Researcher: The surface our nanobody covers lies on the zebrafish UPF0764 protein C16orf89 homolog, where loops and helices form a hydrophobic patch mixed with polar and charged groups.

The target sequence is: DVIDNILMSLSKGITYFDMQGSNINLDGVVGYIILQAQLREATRTWPHSDFLSLSQRAAAISMLKRLSKSLSTAASTLQETDPKYFKEFEPILDSSFWSLPGEWSSTDPSLVYTSVRAMECYDEHMSDKCMTFLLGTWKDNGTPCIVTKTCRDTMTQFGCPHYSLSHQLLYFMIGTMKGCSKMLKGDLRLSRVNITVGHYKRIFCSNMMKSNQDIFKNSLTGQMQDIFIENILLCGLVGFSDFYKLDWLQSILTWQDQEAGCFGKEEDISHIFEEFLDAPHKRVKRREKTLTDGCSSHMTGVAVSALGGFLNFYLSEQDITKRPII

The starting nanobody is: DVQLVESGGGLVQPGGSLRLSCAASGFTFSRYSVGWFRQAPGKEREFIGAISGSGDSTFYAISEKGRFTISRDNSKNTLYLQMNSLRPEDTAVYYCAASYGWPFYEDSSYDYWGQGTLVTVSS

Structure prediction before any mutation:
């Protein structure tokens, strides 16, 4: 049962957070914040059904209670250990910030870029700064919804790969959730075409879908697992349900450490092998945090929130009143 | 062989309406974005708008202010352009075209072109 498998994995992920939440950085905690929003919605709208479904809902309610308690502790710790970053991103550490999709849509292969750059278009410092302008946290009592020319040019350019692509989508998601949609218009003189926020989201997710298809076809190893899951998380939150594929879910479930409940943990041979040969330095996110148990804070966060998205999607597929009318 | 064939052009009075069609064959229509261009006598060809392969995203030139509506029916391999409130300056040859990927608002982005259909707006 797909729902049972998701709930079992989430329970392990929440147990990991109960034990290690004070060591998880802000990026990882945001994943659990999004999961909190997803569990709250799932438990509120759980479809009517038999005794098994009631048992599943009860488990989700229990997980939501555990998660909510652990999140308050983790947020307090982040405020102490990384106060500047906490202050800049405090608004997204609230589950009510994260809108969940009201309806499902699909990506479009005809919107895939004809050319993709070999290297990331910008770094995390640039994207963080642009997001603080949207959030109004760029200074004390800053005005929200500021879109500078540099940020507009950076976040609307086409052809970006991997994390710069996913962060372009995240920029528009944060802007939308903050209420900044009108300020997010593209540069009309360059395109001569009216490109809406909705257009940007579909273009970005259509390319994130292409990237995931290529990654899945060619092998899901190492660093590529993280971006693969992030693409599912973000585009699923926008409402692109074609990311919720059964074989992609099954792969994610196999990557969870069964004892710890986390993701991104190096195994005995792999860990030793990388230390001996050369730690080929994949472009690691600047704030990636590998915990003392070898778990990845970022990968764990995106995995639990992606799984929360799968949960809500498959629950909506069971609820005939929520299915799209054909 | 790939073909795009426009139809529905003709003479119409100012303020009138006209619906153009573009029948596609020889390729997987739903995998392509398709769009409309026009070329008035003595002018460069200009982009009107395009619609993505699925039909879920429609893009219009900034100069287009809601008088034209682009749609597609993938079951019939057909692209449509509904033109309302027509003006004499809309007189042009109208072309449909198909593009495999993004971006698709410039002539150079399009792989296949139709022959064109003449629309004349005259009192």
């Amino acid at each position: 049962d797909v729902i049972d498998n998701i709930l079992m994995s989430l329970s392990k992920g929440i147990t990991y957070f109960d034990m290690q939440g004070s060591n998880i950085n802000l990026d990882g905690v945001v994943g659990y914040i999004i999961l909190q929003a997803q569990l709250r919605e799932a438990t509120r709208t759980w479809p009517h059904s038999d005794f098994l479904s009631l048992s599943q809902r009860a488990a989700a309610i229990s997980m939501l209670k555990r998660l909510s308690k652990s999140l308050s502790t983790a947020a307090s710790t982040l405020q102490e250990t990384d106060p500047k970053y906490f202050k800049e991103f405090e608004p997204i550490l609230d589950s009510s910030f994260w809108s969940l999709p009201g309806e499902w849509s699909s990506t479009d292969p005809s919107l895939v870029y004809t050319s993709v750059r070999a290297m990331e278009c910008y770094d995390e410092h640039m994207s963080d700064k642009c997001m603080t302008f949207l959030l109004g946290t760029w200074k004390d009592n800053g005005t929200p919804c500021i879109v500078t020319k540099t940020c507009r040019d950076t976040m609307t350019q086409f052809g970006c790969p991997h994390y710069s692509l996913s962060h372009q989508l995240l920029y528009f998601m944060i802007g939308t959730m903050k209420g900044c949609s009108k300020m997010l218009k593209g540069d009309l003189r360059l395109s001569r075409v009216n490109i809406t926020v909705g257009h940007y989201k579909r273009i970005f997710c259509s390319n994130m879908m292409k990237s995931n298809q290529d990654i899945f076809k060619n092998s899901l190893t190492g660093q590529m697992q993280d971006i693969f899951i992030e693409n599912i998380l973000l585009c699923g939150l926008v409402g692109f349900s074609d990311f919720y594929k059964l074989d992609w879910l099954q792969s994610i479930l196999t990557w969870q450490d069964q004892e710890a409940g986390c993701f991104g943990k190096e195994e005995d041979i792999s860990h030793i092998f990388e230390e001996f040969l050369d730690a080929p330095h994949k472009r690691v996110k600047r704030r990636e945090k590998t915990l003392t148990d070898g778990c990845s804070s970022h990968m764990t966060g995106v995995a639990v929130s992606a799984l929360g998205g799968f949960l809500n999607f498959y629950l909506s597929e069971q609820d005939i009143t929520k299915r799209p009318i054909i | 062989d790939v073909q795009l064939v426009e139809s529905g052009g003709g003479l119409v009075q100012p303020g009138g309406s006209l619906r153009l069609s573009c029948a596609a064959s020889g390729f997987t229509f739903s995998r392509y974005s398709v769009g409309w261009f026009r070329q008035a006598p003595g002018k460069e060809r200009e982009f009107i708008g395009a619609i993505s392969g699925s039909g879920d995203s429609t893009f219009y030139a900034i100069s287009e202010k809601g008088r034209f509506t682009i749609s597609r029916d993938n079951s019939k391999n057909t692209l449509y352009l509904q033109m309302n409130s027509l003006r004499p300056e809309d007189t042009a040859v109208y072309y449909c075209a198909a593009s495999y990927g993004w971006p698709f608002y410039e002539d150079s982005s399009y792989d296949y072109w139709g022959q064109g259909t003449l629309v004349t707006v005259s009192s």

How does it sit on that surface?

Modeller: Every structure and outcome here is a computed prediction, with no binding measurement behind it. Numbering is sequential along each chain, with no antibody scheme applied. The binder's CDR2 loop hydrogen bonds to target Asp108, Ser110, His199 and Arg202. Its CDR3 loop sets Trp102 among target Leu111, Tyr113, Phe158, Ile195 and Ile203, while its framework lies along target Arg192 to Asn194. Each step is compared with the reference, the best design so far.

Researcher: Assuming a variant with p.Ser33Ala in CDR1 and p.Phe59Tyr in CDR2 were built, would it beat the starting design?

Modeller: Probably not; it is predicted to fall far short. Binder Ala33 cannot make serine's hydrogen bond to target Ser110. Binder Phe59 rests against target Leu111, Val193, His199 and Ile203, whereas tyrosine keeps only Leu111 and His199. A hydroxyl may be unwelcome among those mostly nonpolar side chains, but this step cannot separate the mutations. Neither is kept.

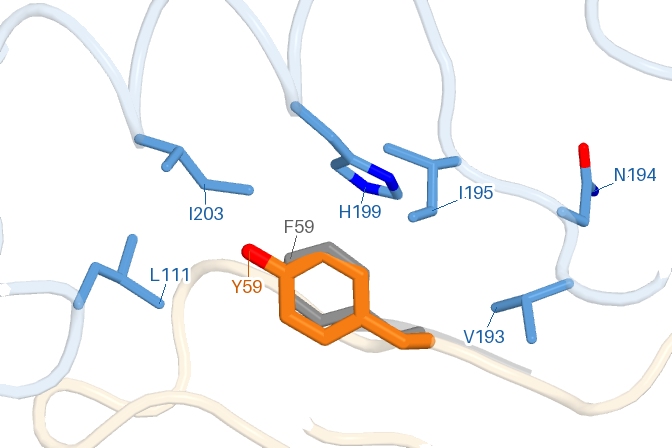
The p.Phe59Tyr site, with the old side chain in gray, the new one in orange, and target residues including Leu111, Val193, His199 and Ile203 in blue. In every panel, a dashed line is a polar contact in that particular model; the discussion ignores those that don't recur across predictions.

Researcher: Verdict on p.Ser57Tyr in CDR2 with p.Tyr100Thr in CDR3?

Modeller: Strongly detrimental in the prediction. Binder Tyr57 retains serine's hydrogen bond to target Arg202 and adds contact with Leu111 and His199, while binder position 100 stays peripheral. However, hydrogen bonds from binder Ser33 to target Ser110 and from binder Gly53 to target Asp108 disappear, as does binder Ser52's contact with Leu111. The larger ring may displace its neighbours, though either mutation could be responsible. The start remains the reference.

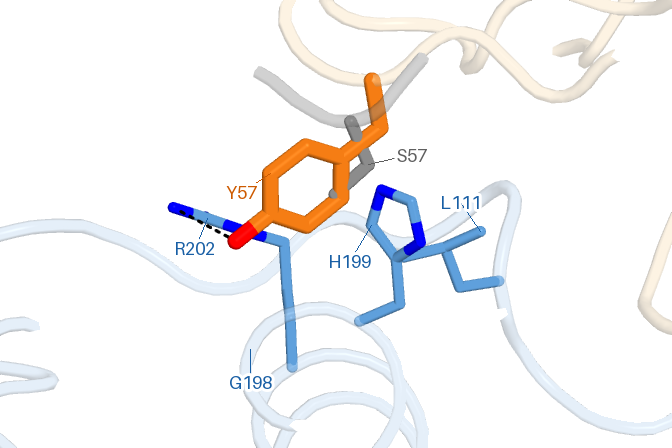
The p.Ser57Tyr site with target Leu111, Gly198, His199 and Arg202.

Researcher: Does p.Tyr100Val alone make predicted binding tighter or looser?

Modeller: Neither; it should bind about as well. Valine, like tyrosine, only grazes target Pro109 and Ser110, suggesting that the ring contributes little. Elsewhere, binder Glu106 gains a salt bridge to target Arg192 and binder Ser33 a hydrogen bond to the Ser110 backbone, while binder Gly53 loses its bond to target Asp108. The mutation is not kept.

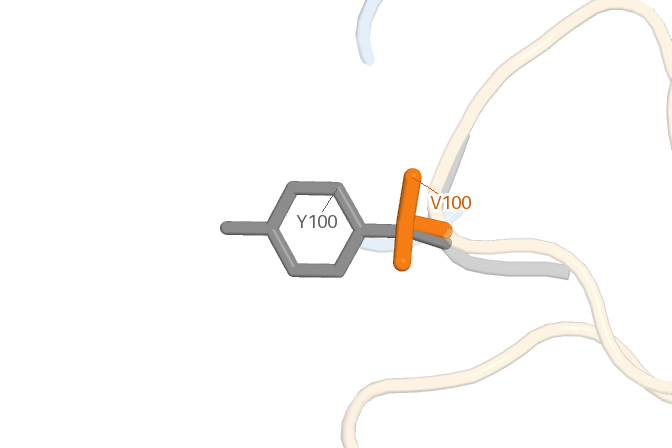
The p.Tyr100Val site, with no target residue near enough to draw.

Researcher: Would a variant combining p.Arg31Phe and p.Tyr32Asn in CDR1 with p.Phe59Asp beat the reference?

Modeller: Probably not; it is computed to be far worse, and is dropped. The variant cannot be placed reliably, so its contacts are unknown. In the reference, binder Arg31 and Tyr32 merely brush the target, while Phe59 lies on the hydrophobic patch. Putting a charge there is a plausible cause, but that is an inference from a combined change.

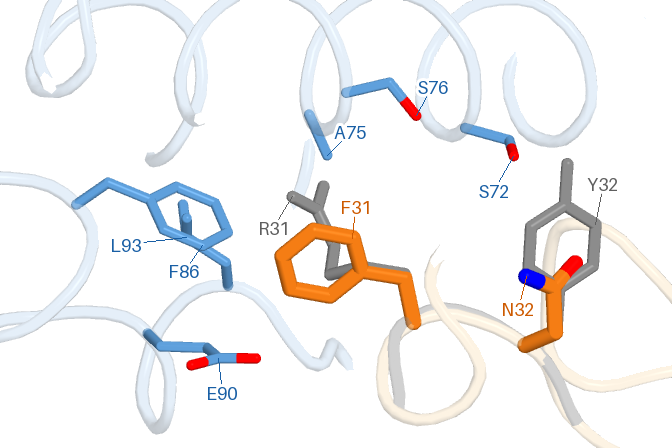
The p.Arg31Phe and p.Tyr32Asn sites, with the old binder overlaid on the new pose, near target residues including Ser72, Phe86, Glu90 and Leu93.

Researcher: Verdict on p.Tyr100Thr by itself?

Modeller: Beneficial, as modelled, and it becomes the reference. Threonine skims target Pro109 and Ser110 just as tyrosine does. Binder Ser33 gains a hydrogen bond to the Ser110 backbone, while binder Phe59 and Ile62 lose contact with target Val193 and Leu188, respectively. The valine variant gains that same bond without benefit, so the contacts do not explain the result. Threonine resembles valine in shape, and its polarity may better suit this peripheral position.

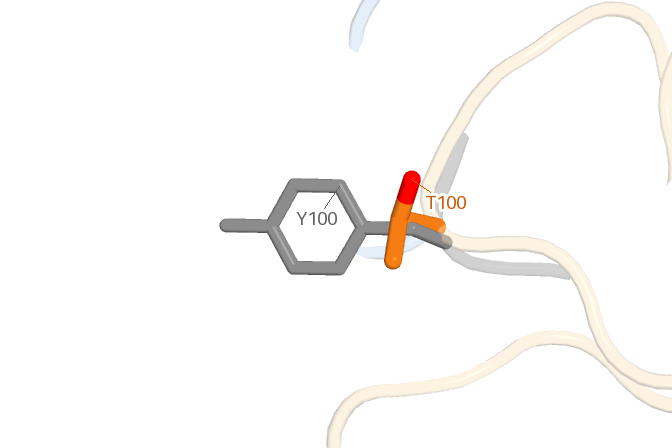
The p.Tyr100Thr site, with no target residue within drawing range.

Researcher: With p.Thr58Ile in CDR2, is binding expected to be tighter or looser?

Modeller: Neither; the prediction is about level, so threonine stays. Binder residue 58 hydrogen bonds to target His199 through its backbone, which either amino acid can do. Nearby, binder Phe59 regains target Val193, among other added contacts, but binder Tyr60 loses its backbone bond to target Asn194.

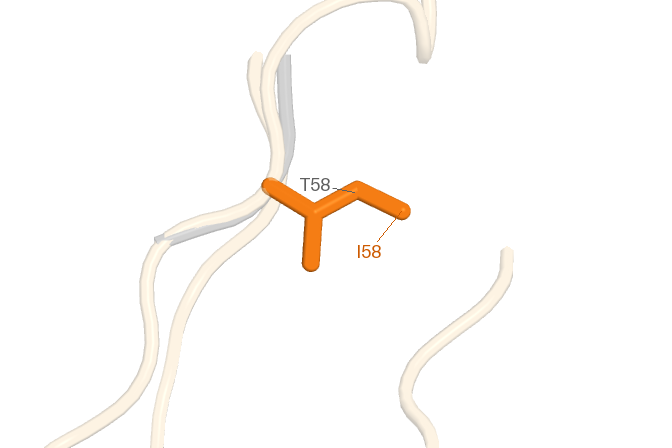
The p.Thr58Ile site, with no target residue close enough to show.

Researcher: If p.Ser33Val were built together with the reversion p.Thr100Tyr, would it outdo the reference?

Modeller: Probably not; it is predicted to fall slightly short. Binder Val33 trades serine's hydrogen bonds to target Ser110 for simple packing, and binder Tyr100 only brushes target Thr114. Binder Phe59 loses target Ile203, and binder Phe104 loses target Leu111. A branched side chain at 33 might nudge those rings away, but the reversion alone could account for the decline. Neither mutation is kept.

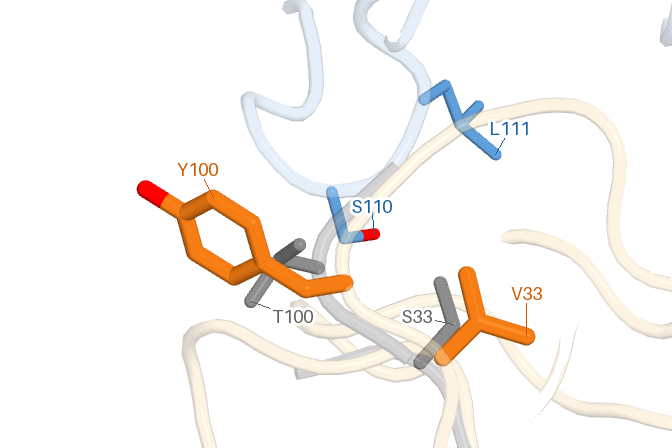
The p.Ser33Val and p.Thr100Tyr sites with target Ser110 and Leu111.

Researcher: Verdict on p.Ser33Ala alone?

Modeller: Predicted to be beneficial, so it joins Thr100 in the reference. Binder Ala33 gives up the hydrogen bonds to target Ser110 and hardly reaches it, while binder Phe104 now settles against that serine. Hydrogen bonds must repay the cost of taking polar groups out of water, so these may be worth little, and a small side chain may leave the ring more room. This also points to p.Phe59Tyr as the problem in the first step, although position 100 differs there.

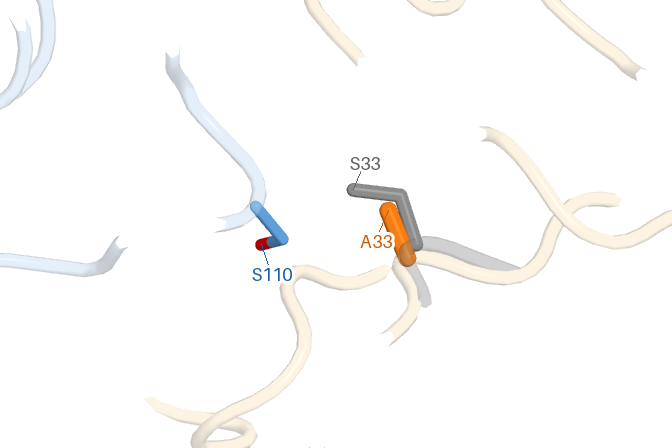
The p.Ser33Ala site with target Ser110.

Researcher: Would p.Thr100Tyr with p.Tyr105Phe, both in CDR3, bind more tightly or more loosely?

Modeller: Slightly more loosely, by the prediction. Binder Tyr105 lies against target Ser191 and Val193. Without the hydroxyl, the ring contacts Val193 and Ile195, a more hydrophobic setting. Binder Tyr100 stays marginal, and binder Phe104 loses target Ser110. The cost cannot be assigned to either mutation, and the reference stands.

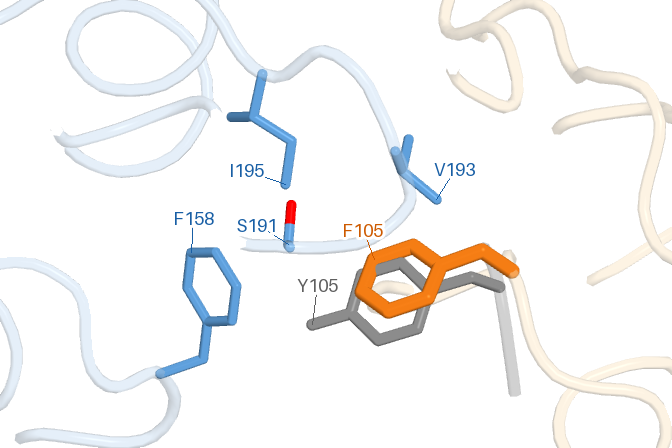
The p.Tyr105Phe site with target Phe158, Ser191, Val193 and Ile195.

Researcher: Suppose CDR3 carried p.Thr100Tyr, p.Glu106Ser and p.Asp107Pro. Would that beat the reference?

Modeller: Probably not; it is expected to fall far short, and is discarded. Binder Thr100's faint contact with target Thr114 goes, and binder positions 106 and 107 have no lasting target contact before or after, so contacts explain little. Proline restricts the backbone and might distort the loop that carries Trp102 and Phe104.

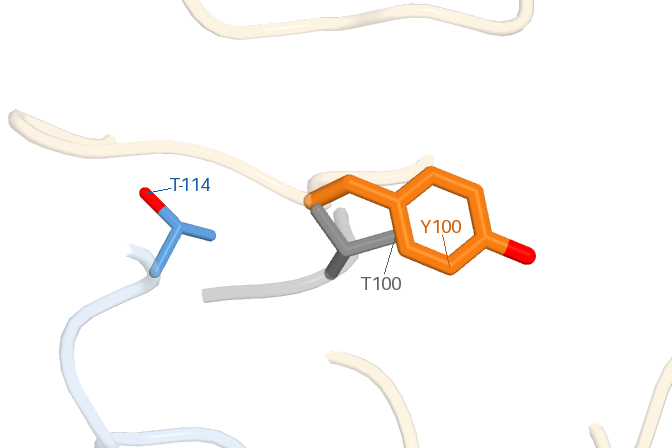
The p.Thr100Tyr site with target Thr114.

Researcher: Verdict on p.Thr100Tyr with p.Phe104Tyr?

Modeller: Heavily detrimental, as computed, so neither is kept. In the reference, binder Phe104 lies against target Ser110 and Leu111, but the variant has no dependable placement to compare. Other variants carrying Tyr100 still dock, so I suspect the added hydroxyl at 104 fits poorly beside the leucine, though it is not tested alone.

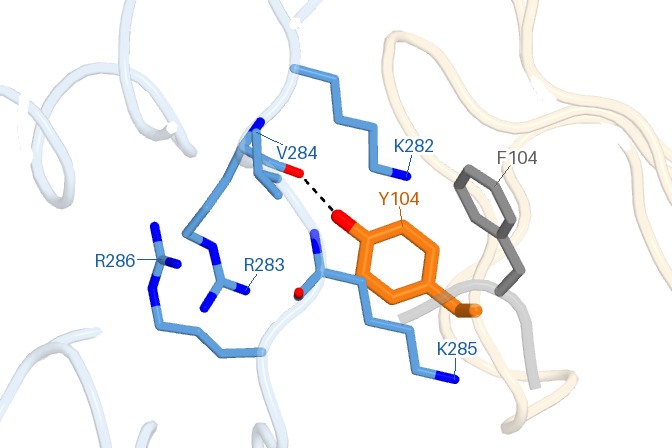
The p.Phe104Tyr site, with the old binder overlaid on the new pose, near target Lys282 through Arg286.

Researcher: Is modelled binding tighter or looser with p.Thr100Tyr, p.Glu106Asp and p.Asp107Glu?

Modeller: Neither; it is predicted to bind about as well, and the reference is unchanged. Binder Tyr100 grazes target Pro109, Ser110 and Val112, and the swapped acids still make no steady contact. Conservative swaps may preserve the loop better than serine and proline do. Restoring Tyr100 evidently does not always bring a net penalty.

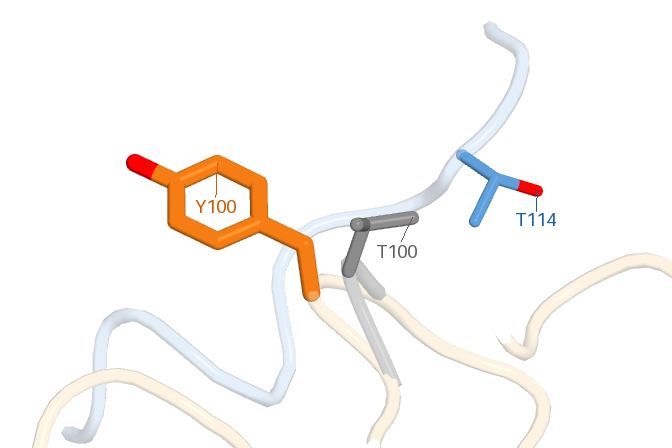
Target Thr114 beside the p.Thr100Tyr site.

Researcher: Assuming p.Arg31Ser in CDR1 were combined with p.Ala98Lys, p.Ser99Ala and p.Asp107Tyr in CDR3, would that beat the reference?

Modeller: Most likely, yes, by a slight predicted margin, and it becomes the reference. Binder residue 31 brushes target Ser110 either way, and the other positions make no steady contact before or after. Binder Gly53 even loses its bond to target Asp108, so contacts do not explain the gain. Loop shape or charge may matter, but no single mutation can be credited.

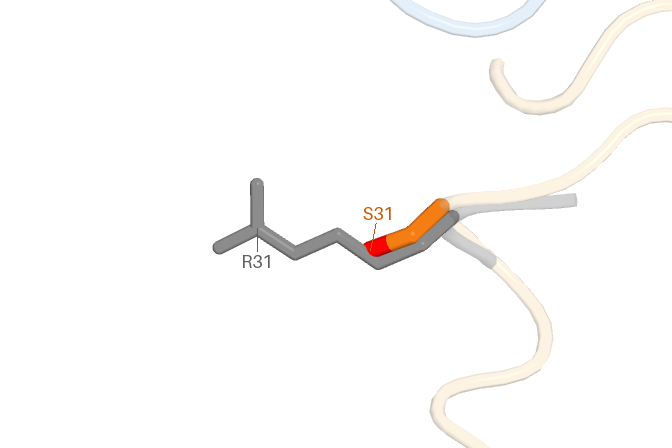
The p.Arg31Ser site, with no target residue near enough to appear.

Researcher: Verdict on p.Ser109Leu in CDR3?

Modeller: Neutral in the prediction, so it is not kept. Binder Leu109 rests on target Thr114, which serine hardly reaches. Binder Gly53 regains its bond to target Asp108, and binder Ile62 exchanges target Leu188 for Arg189. Extra packing against a polar loop residue may simply offer little.

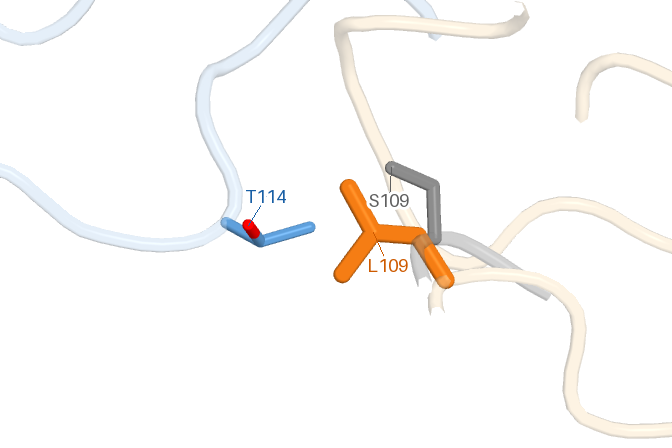
The p.Ser109Leu site with target Thr114.

Researcher: Which design is best overall?

Modeller: The one carrying p.Arg31Ser, p.Ser33Ala, p.Ala98Lys, p.Ser99Ala, p.Tyr100Thr and p.Asp107Tyr. It is predicted to be far better than the start, with a confidently modelled interface.

Its sequence is: DVQLVESGGGLVQPGGSLRLSCAASGFTFSSYAVGWFRQAPGKEREFIGAISGSGDSTFYAISEKGRFTISRDNSKNTLYLQMNSLRPEDTAVYYCAKATGWPFYEYSSYDYWGQGTLVTVSS

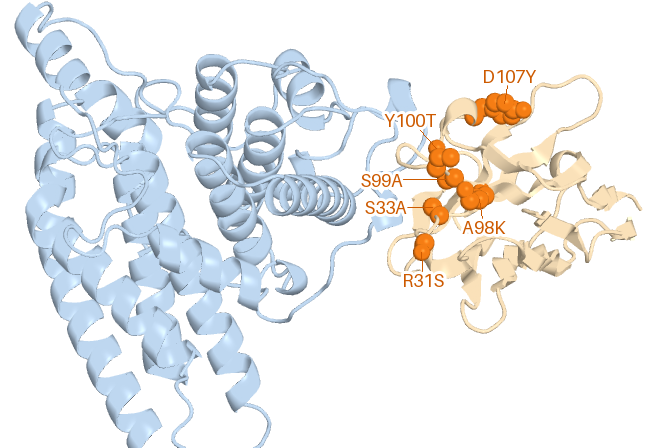
The whole final complex, with the target in pale blue, the binder in pale orange, and side chains that differ from the start as orange spheres.

Researcher: What does this target want from a binder?

Modeller: The predictions favor aromatic side chains over the patch around target Leu111, Val193 and Ile203, supplied by binder Phe47, Phe59, Trp102, Phe104 and Tyr105, with Ile62 alongside. Small polar residues serve the charged groups: binder Ser52 and Ser54 hydrogen bond to target Asp108, and binder Ser57 to target Arg202. Backbone bonds from binder Thr58, Tyr60, Ile62 and Trp102 add to the fit. Several of these positions, including Trp102, are never mutated, so their importance rests on contacts alone.

The clearest predicted gains come at the binder's interface edge, from a small alanine at 33 and threonine at 100. The predictions disfavor designs with tyrosine or aspartate at 59, tyrosine at 57 or 104, or proline at 107, although each appears only alongside other mutations. They favor keeping the central phenylalanines nonpolar and adjusting the residues around them, since an added contact alone is no assurance of improvement.